# Substitutions in an antibody Fv against a carrier domain-containing protein

An aspartate in a helix of the target, a carrier domain-containing protein, draws salt bridges and hydrogen bonds from the starting antibody Fv, with both chains converging on it. Other acidic residues and several aliphatic side chains surround it. All structures and binding changes here are computed, and none is confirmed by measurement.

Target: MDIKTIETKVADMIEGIILTKVDPDTLLIDSGLVDSLAAVDLALAVEREFGCKIPPTEIDVHLESVHTLAAFIAENGRA

Starting design: VH: QVQLVQSGAEVKKPGASVKVSCKAFGYNFNKGRMHWVRQAPGQGLEWVGWIFRNNGNPNYAQKFQGRVTMTRDTSISTAYMELSRLRSDDTAVYYCARRDPGRRGQFIWGQGTMVTVSS VL: DIQMTQSPSSVSASVGDRVTIACRASESILKLLNWYQQRPGKAPQLLIYAGSNRASGVPSRFSGSGSGTDFTLTINSLQPEDFATYYCQQTYKRTYTFGGGTKLEIK

Modelled complex:
Amino acid sequence: MDIKTIETKVADMIEGIILTKVDPDTLLIDSGLVDSLAAVDLALAVEREFGCKIPPTEIDVHLESVHTLAAFIAENGRA
Amino acid sequence: QVQLVQSGAEVKKPGASVKVSCKAFGYNFNKGRMHWVRQAPGQGLEWVGWIFRNNGNPNYAQKFQGRVTMTRDTSISTAYMELSRLRSDDTAVYYCARRDPGRRGQFIWGQGTMVTVSS
Amino acid sequence: DIQMTQSPSSVSASVGDRVTIACRASESILKLLNWYQQRPGKAPQLLIYAGSNRASGVPSRFSGSGSGTDFTLTINSLQPEDFATYYCQQTYKRTYTFGGGTKLEIK
Repeated sequence: MDIKTIETKVADMIEGIILTKVDPDTLLIDSGLVDSLAAVDLALAVEREFGCKIPPTEIDVHLESVHTLAAFIAENGRA
Repeated sequence: QVQLVQSGAEVKKPGASVKVSCKAFGYNFNKGRMHWVRQAPGQGLEWVGWIFRNNGNPNYAQKFQGRVTMTRDTSISTAYMELSRLRSDDTAVYYCARRDPGRRGQFIWGQGTMVTVSS
Repeated sequence: DIQMTQSPSSVSASVGDRVTIACRASESILKLLNWYQQRPGKAPQLLIYAGSNRASGVPSRFSGSGSGTDFTLTINSLQPEDFATYYCQQTYKRTYTFGGGTKLEIK
């Protein structure tokens, strides 16, 4: 699965959780767009969809943006 | 509780480099971004870049690409910003800032470090 | 980088006045805009985050509004301690950018 396909799936997950479309490089955590509850929901959705567990201590690293999260999934997921 | 303490004022000549430190107290330093922002005398705020303290990966404003290096030393909870090939228009107060983990969208700022570049 | 344009660059007002400061982004930033207050010789202090949320300890006379590209900071019933410079900042993309600032002066 290529990174653009993963980005599309991740963007769809995010829209489902926060009800807002975002660009691939939109900041999710630092902007406040994804709060602590949404971050947990997104992390769980990623694990369910891609088999890829986000370490709790690294949530803000990997949930930086759609692009950042997709790169993490491409590297660590079963895709 | 969370404090950011920066190194003292610096006077430099054009062409030199300066390295400003920012030490964090009262939280787990190994997580999140440390931002660097500067303000020339009488001027507005200008974002310089940030570093992920978790892994050391930086992101710099285009204006500073090639002249700025951001690093951190997790063993002493300290982030650094080094600016090279200084010129007089780099004279500014340099601030470090980080997201407050307890208050969404909010930032904690260091006290600022004055860097003066003069011949 | 996203350009942030503030207007006016300065405003003179009296204690008790209502003051409005505008900030415009060069592209949509949703509601992801912060407002800061900076007193002379001090670091900036956050007033408003995510367009309209007051930071902890900020008086209710400060309010933020707007979304997309056009944002407003309003100070109702201006107090003596409110004379400062105000900056907007986008937090939508990683190259965080600030507006040029609005200096609020006592009339």

Numbering is sequential along each chain rather than by an antibody scheme, making that aspartate target D30. Each mutant is built on and compared with the template, the best design so far.

(1) The first mutant combines heavy-chain R to T at position 33 with light-chain K to I at 31 and R to K at 94. Heavy-chain R33 forms salt bridges with target D30 and E64. Light-chain R94 bonds to target E64 and T68, while light-chain K31 has no stable partner. Once these substitutions are introduced, the predicted interaction weakens, and the template stands. The mutant cannot be placed reliably, so the cause remains open.

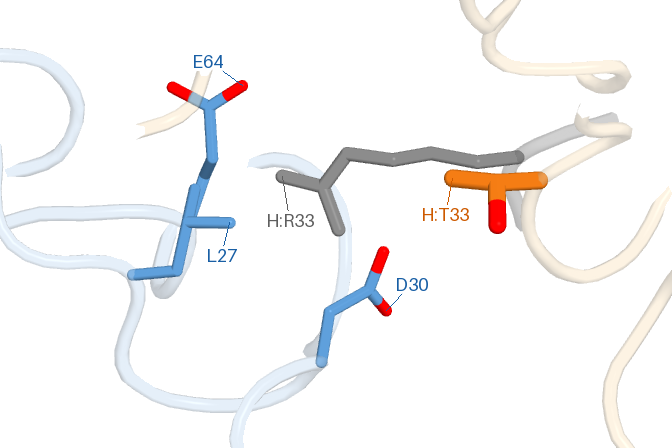
Heavy-chain R (gray) to T (orange) at position 33, overlaid on the template's pose, with target L27, D30 and E64 (blue). The close-ups each come from a single predicted structure, whose polar contacts are dashed; the description keeps to bonds found in a majority of the models.

(2) Heavy-chain P to F at position 101 accompanies light-chain L to V at 32 and R to K at 94. The proline has no consistent contact, the leucine touches target S31 and L33, and the arginine engages target E64 and T68. By prediction, the set probably improves binding, and it becomes the template. The Fv shifts, and heavy-chain F101 meets target I29, S36, A39 and I59. Light-chain V32 keeps target L33, and light-chain K94 lies against target D25 and L27. Added nonpolar burial may outweigh lost salt bridges, though no single substitution can be credited.

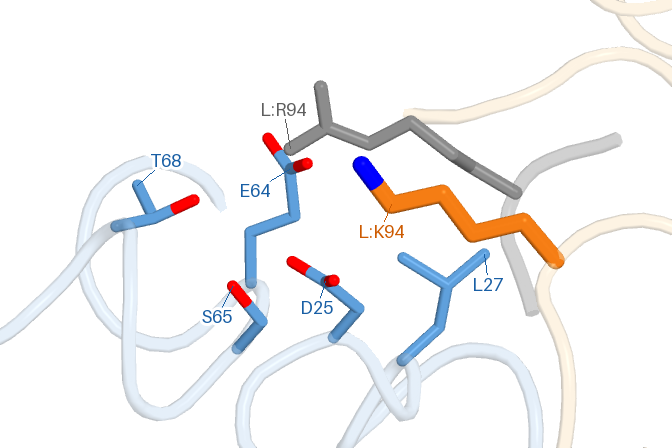
Light-chain R to K at position 94, with target D25, L27, E64 and T68.

(3) The light chain takes T to L at position 91 and Y to P at 92. The threonine hydrogen-bonds to the backbone of target S31; the tyrosine touches target D23 and bonds through its backbone to target T26. Scoring suggests much poorer predicted binding, and both are dropped. No dependable structure emerges, but leucine lacks a hydroxyl and proline an amide hydrogen, so both bonds may be lost.

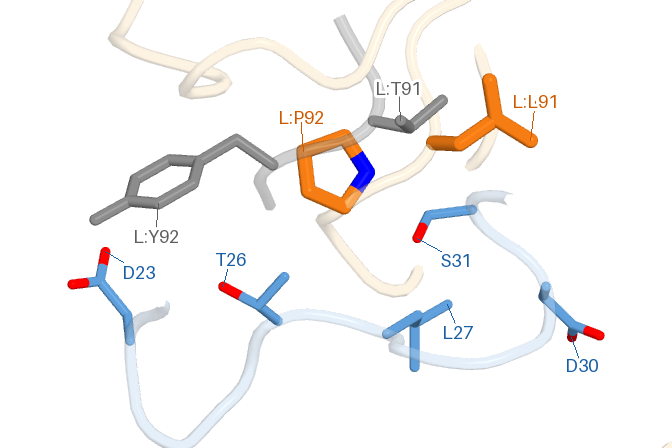
Light-chain T to L at position 91 and Y to P at 92, with target D23, T26 and S31.

(4) Heavy-chain R to K at position 33 is paired with light-chain Y to K at 96. Both original residues touch target L27 and D30, the tyrosine hydrogen-bonding to the latter. One would expect this mutant to bind far more weakly than the template, which stays. Its placement is uncertain, but positive charge alone seems insufficient near target D30.

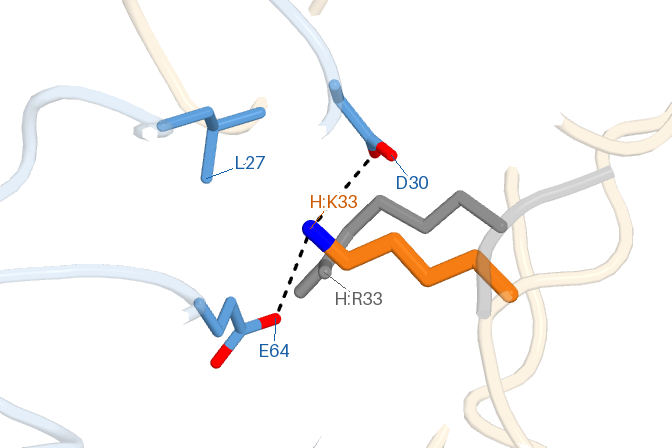
Heavy-chain R to K at position 33, with target L27, D30 and E64.

(5) Heavy-chain R to Y at position 99 joins light-chain Y to K at framework position 49. The arginine bonds to the backbone of target D30, and the original tyrosine grazes target G32. With both introduced, the modelled interaction weakens, and neither is kept. No trustworthy geometry is available to explain the loss.

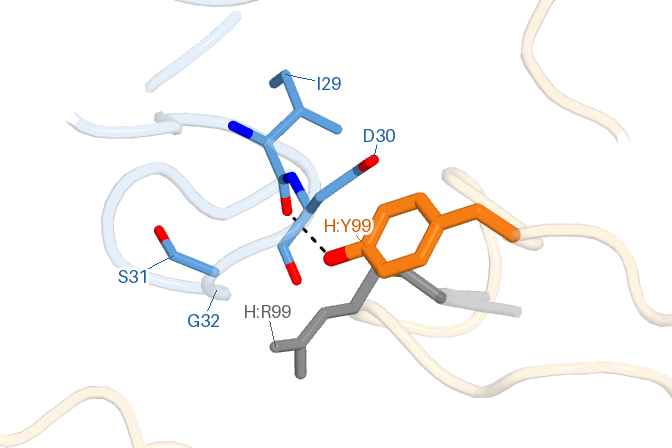
Heavy-chain R to Y at position 99, with target I29, D30, S31 and G32.

(6) Heavy-chain F to L at position 101 replaces the ring lying against target I29, S36, A39 and I59. The substitution probably impairs binding, as computed, so phenylalanine stays. The complex is unresolved, but the smaller leucine may cover this mostly nonpolar patch less well.

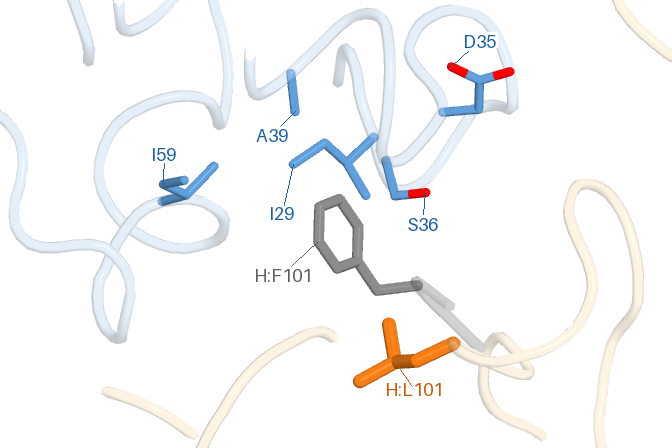
Heavy-chain F to L at position 101, overlaid on the template's pose, with target I29, S36, A39 and I59.

(7) Light-chain L to E at position 30 and K to I at 31 alter residues that only brush the target loop from T20 to V22. Scoring suggests much better predicted binding, and the pair enters the template. Light-chain E30 rests against target K21 and light-chain I31 against target T20, while light-chain Y92 gains target V22. A few contacts elsewhere lapse. A more negative loop plausibly suits the target lysine, although no salt bridge appears.

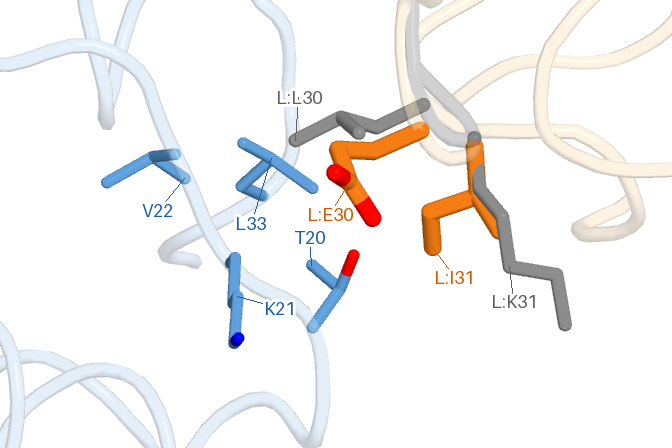
Light-chain L to E at position 30 and K to I at 31, with target T20, K21 and V22.

(8) The heavy chain takes R to I at position 33, H to R at 35 and R to Y at 99. All three original residues contact target D30. One would expect far weaker binding than with the template, which is retained. No binding mode is clear; the combination may dismantle the polar network around the aspartate.

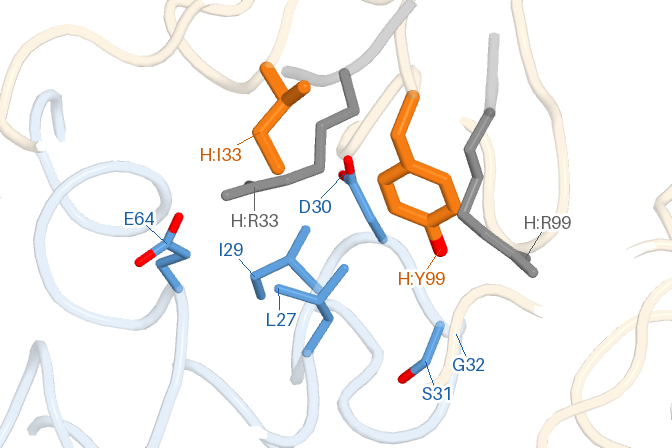
Heavy-chain R to I at position 33 and R to Y at 99, with target L27, D30 and E64.

(9) Heavy-chain F to K at position 52 accompanies light-chain E to D at 30 and Y to K at 92. The phenylalanine skims target E64, the glutamate touches target K21, and the tyrosine covers target V22 and D23. Once these are introduced, the predicted interaction weakens sharply, and the template stands. Light-chain K92 gains a salt bridge to target D23, but light-chain D30 sits near that same acid, and heavy-chain K52 finds no lasting partner. Repulsion may contribute, as may the lost bond from heavy-chain H35 to target D30.

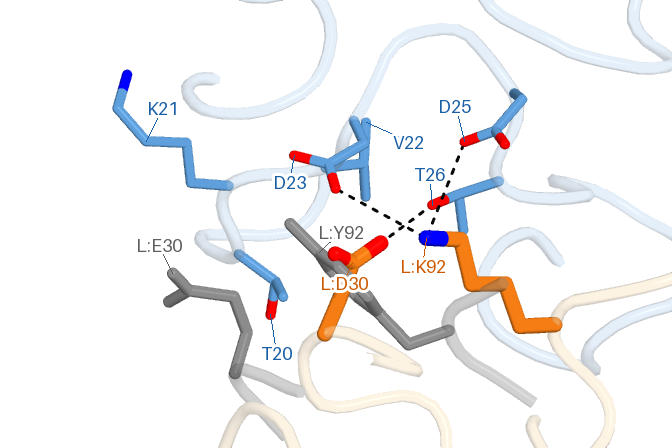
Light-chain E to D at position 30 and Y to K at 92, with target K21, V22, D23 and T26.

(10) Heavy-chain R to Y at position 33 replaces a residue touching target L27 and D30 and salt-bridged to target E64. By computation, this probably improves binding, and it is carried forward. Tyrosine keeps all three neighbours and hydrogen-bonds to target E64. A broad side chain with a polar tip appears to matter more here than charge.

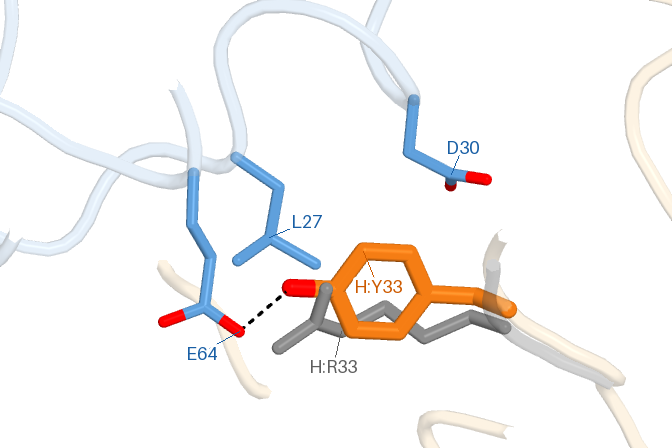
Heavy-chain R to Y at position 33, with target L27, D30 and E64.

(11) The heavy chain takes N to T at position 30, F to R at 52 and F to M at 107. Position 30 has no regular partner, 52 now leans on target E64, and 107 grazes target D30. Scoring suggests better predicted binding, and all three join the template. Only heavy-chain R52 engages the target, through a salt bridge to E64 and a hydrogen bond to the V61 backbone, while heavy-chain N54 loses contacts. The new bonds may explain the gain, but their effect is not isolated.

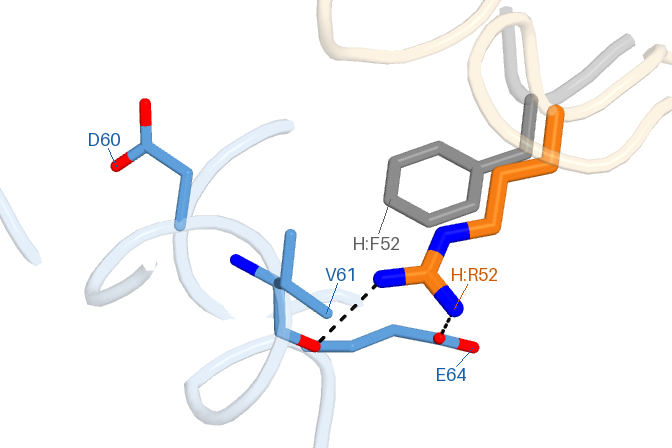
Heavy-chain F to R at position 52, with target D60, V61 and E64.

(12) Heavy-chain K to Q at position 31 changes a residue just within reach of target D60. One would expect this mutant to bind about as tightly as the template, which is kept. Glutamine settles against target D60, perhaps trading weak electrostatic attraction for modest contact.

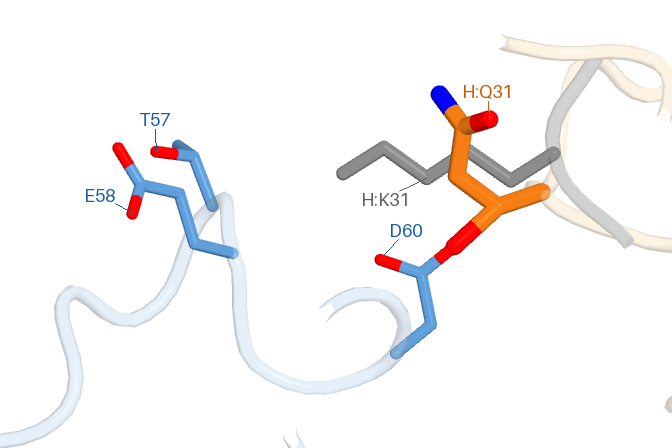
Heavy-chain K to Q at position 31, with target T57, E58 and D60.

(13) The heavy chain takes Y to V at position 33, R to Y at 52 and R to H at 99. The first two original residues bond to target E64, the third to the backbone of target D30. Once these are introduced, the computed interaction weakens, and none is kept. Histidine preserves the backbone bond, but target E64 loses both polar partners, a likely cause.

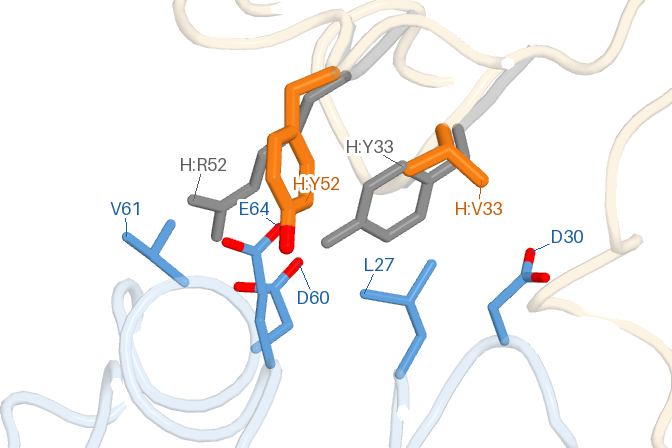
Heavy-chain Y to V at position 33 and R to Y at 52, with target L27, D30, V61 and E64.

(14) Light-chain Y to L at position 92 replaces the ring spanning target V22 and D23. In the model this probably impairs binding, so tyrosine remains. Leucine keeps target V22 and the backbone bond to target T26 but loses target D23, suggesting that the ring's breadth matters.

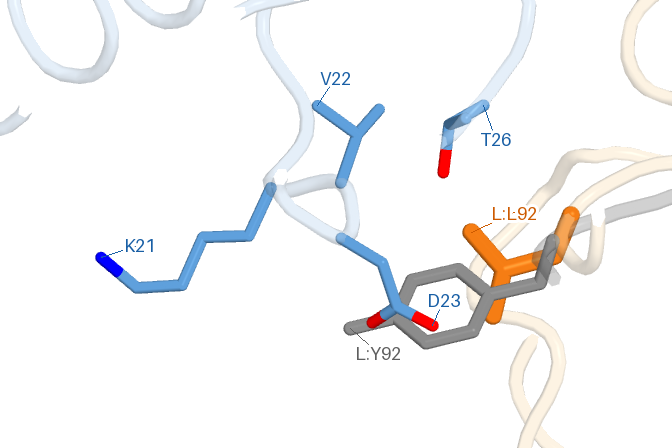
Light-chain Y to L at position 92, with target V22, D23 and T26.

(15) Heavy-chain R to E at position 52 is paired with light-chain A to S at 50. The arginine bonds to target V61 and E64, and the alanine lightly touches target S31 and L33. Scoring suggests much poorer predicted binding, and the template stands. Serine bonds to the target backbone at G32 and L33, but glutamate lies close to target E64, and repulsion plausibly outweighs that gain.

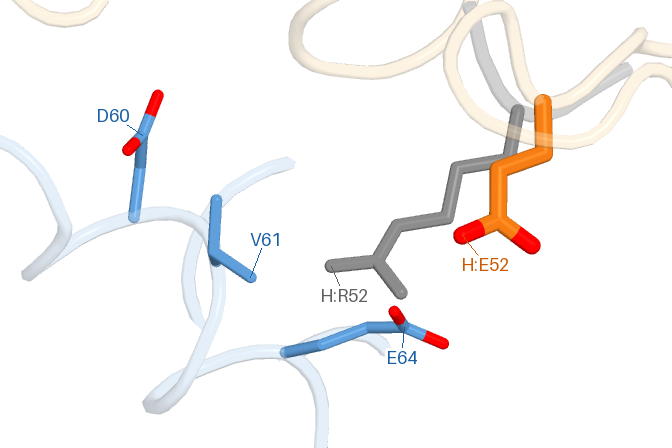
Heavy-chain R to E at position 52, with target D60, V61 and E64.

The best design is mutant 11, which also carries the substitutions of mutants 2, 7 and 10. It is predicted to bind far better than the starting Fv, with a confidently modelled interface.

Final design: VH: QVQLVQSGAEVKKPGASVKVSCKAFGYNFTKGYMHWVRQAPGQGLEWVGWIRRNNGNPNYAQKFQGRVTMTRDTSISTAYMELSRLRSDDTAVYYCARRDFGRRGQMIWGQGTMVTVSS VL: DIQMTQSPSSVSASVGDRVTIACRASESIEIVLNWYQQRPGKAPQLLIYAGSNRASGVPSRFSGSGSGTDFTLTINSLQPEDFATYYCQQTYKKTYTFGGGTKLEIK

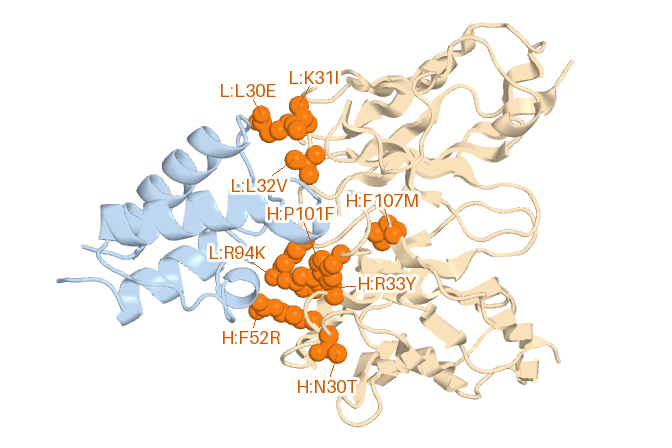
The final complex, with the target pale blue, the binder pale orange and side chains that differ from the start as orange spheres.

The predictions favor a binder that surrounds target D30 with hydrogen bonds from heavy-chain H35 and R99 and light-chain Y96, and meets target E64 with heavy-chain Y33 and R52. Aromatic rings cover target L27. They also outperform leucine at light-chain 92 and heavy-chain 101, although the latter is not among the final model's steady contacts. Along the target loop from T20 to D23, light-chain E30 and I31 are favored as a pair, with light-chain K93 supplying a salt bridge. Judging from combined substitutions, the predictions disfavor acids close to target D23 or E64, proline at light-chain 92, and lysine or aliphatic residues in place of the interface tyrosines.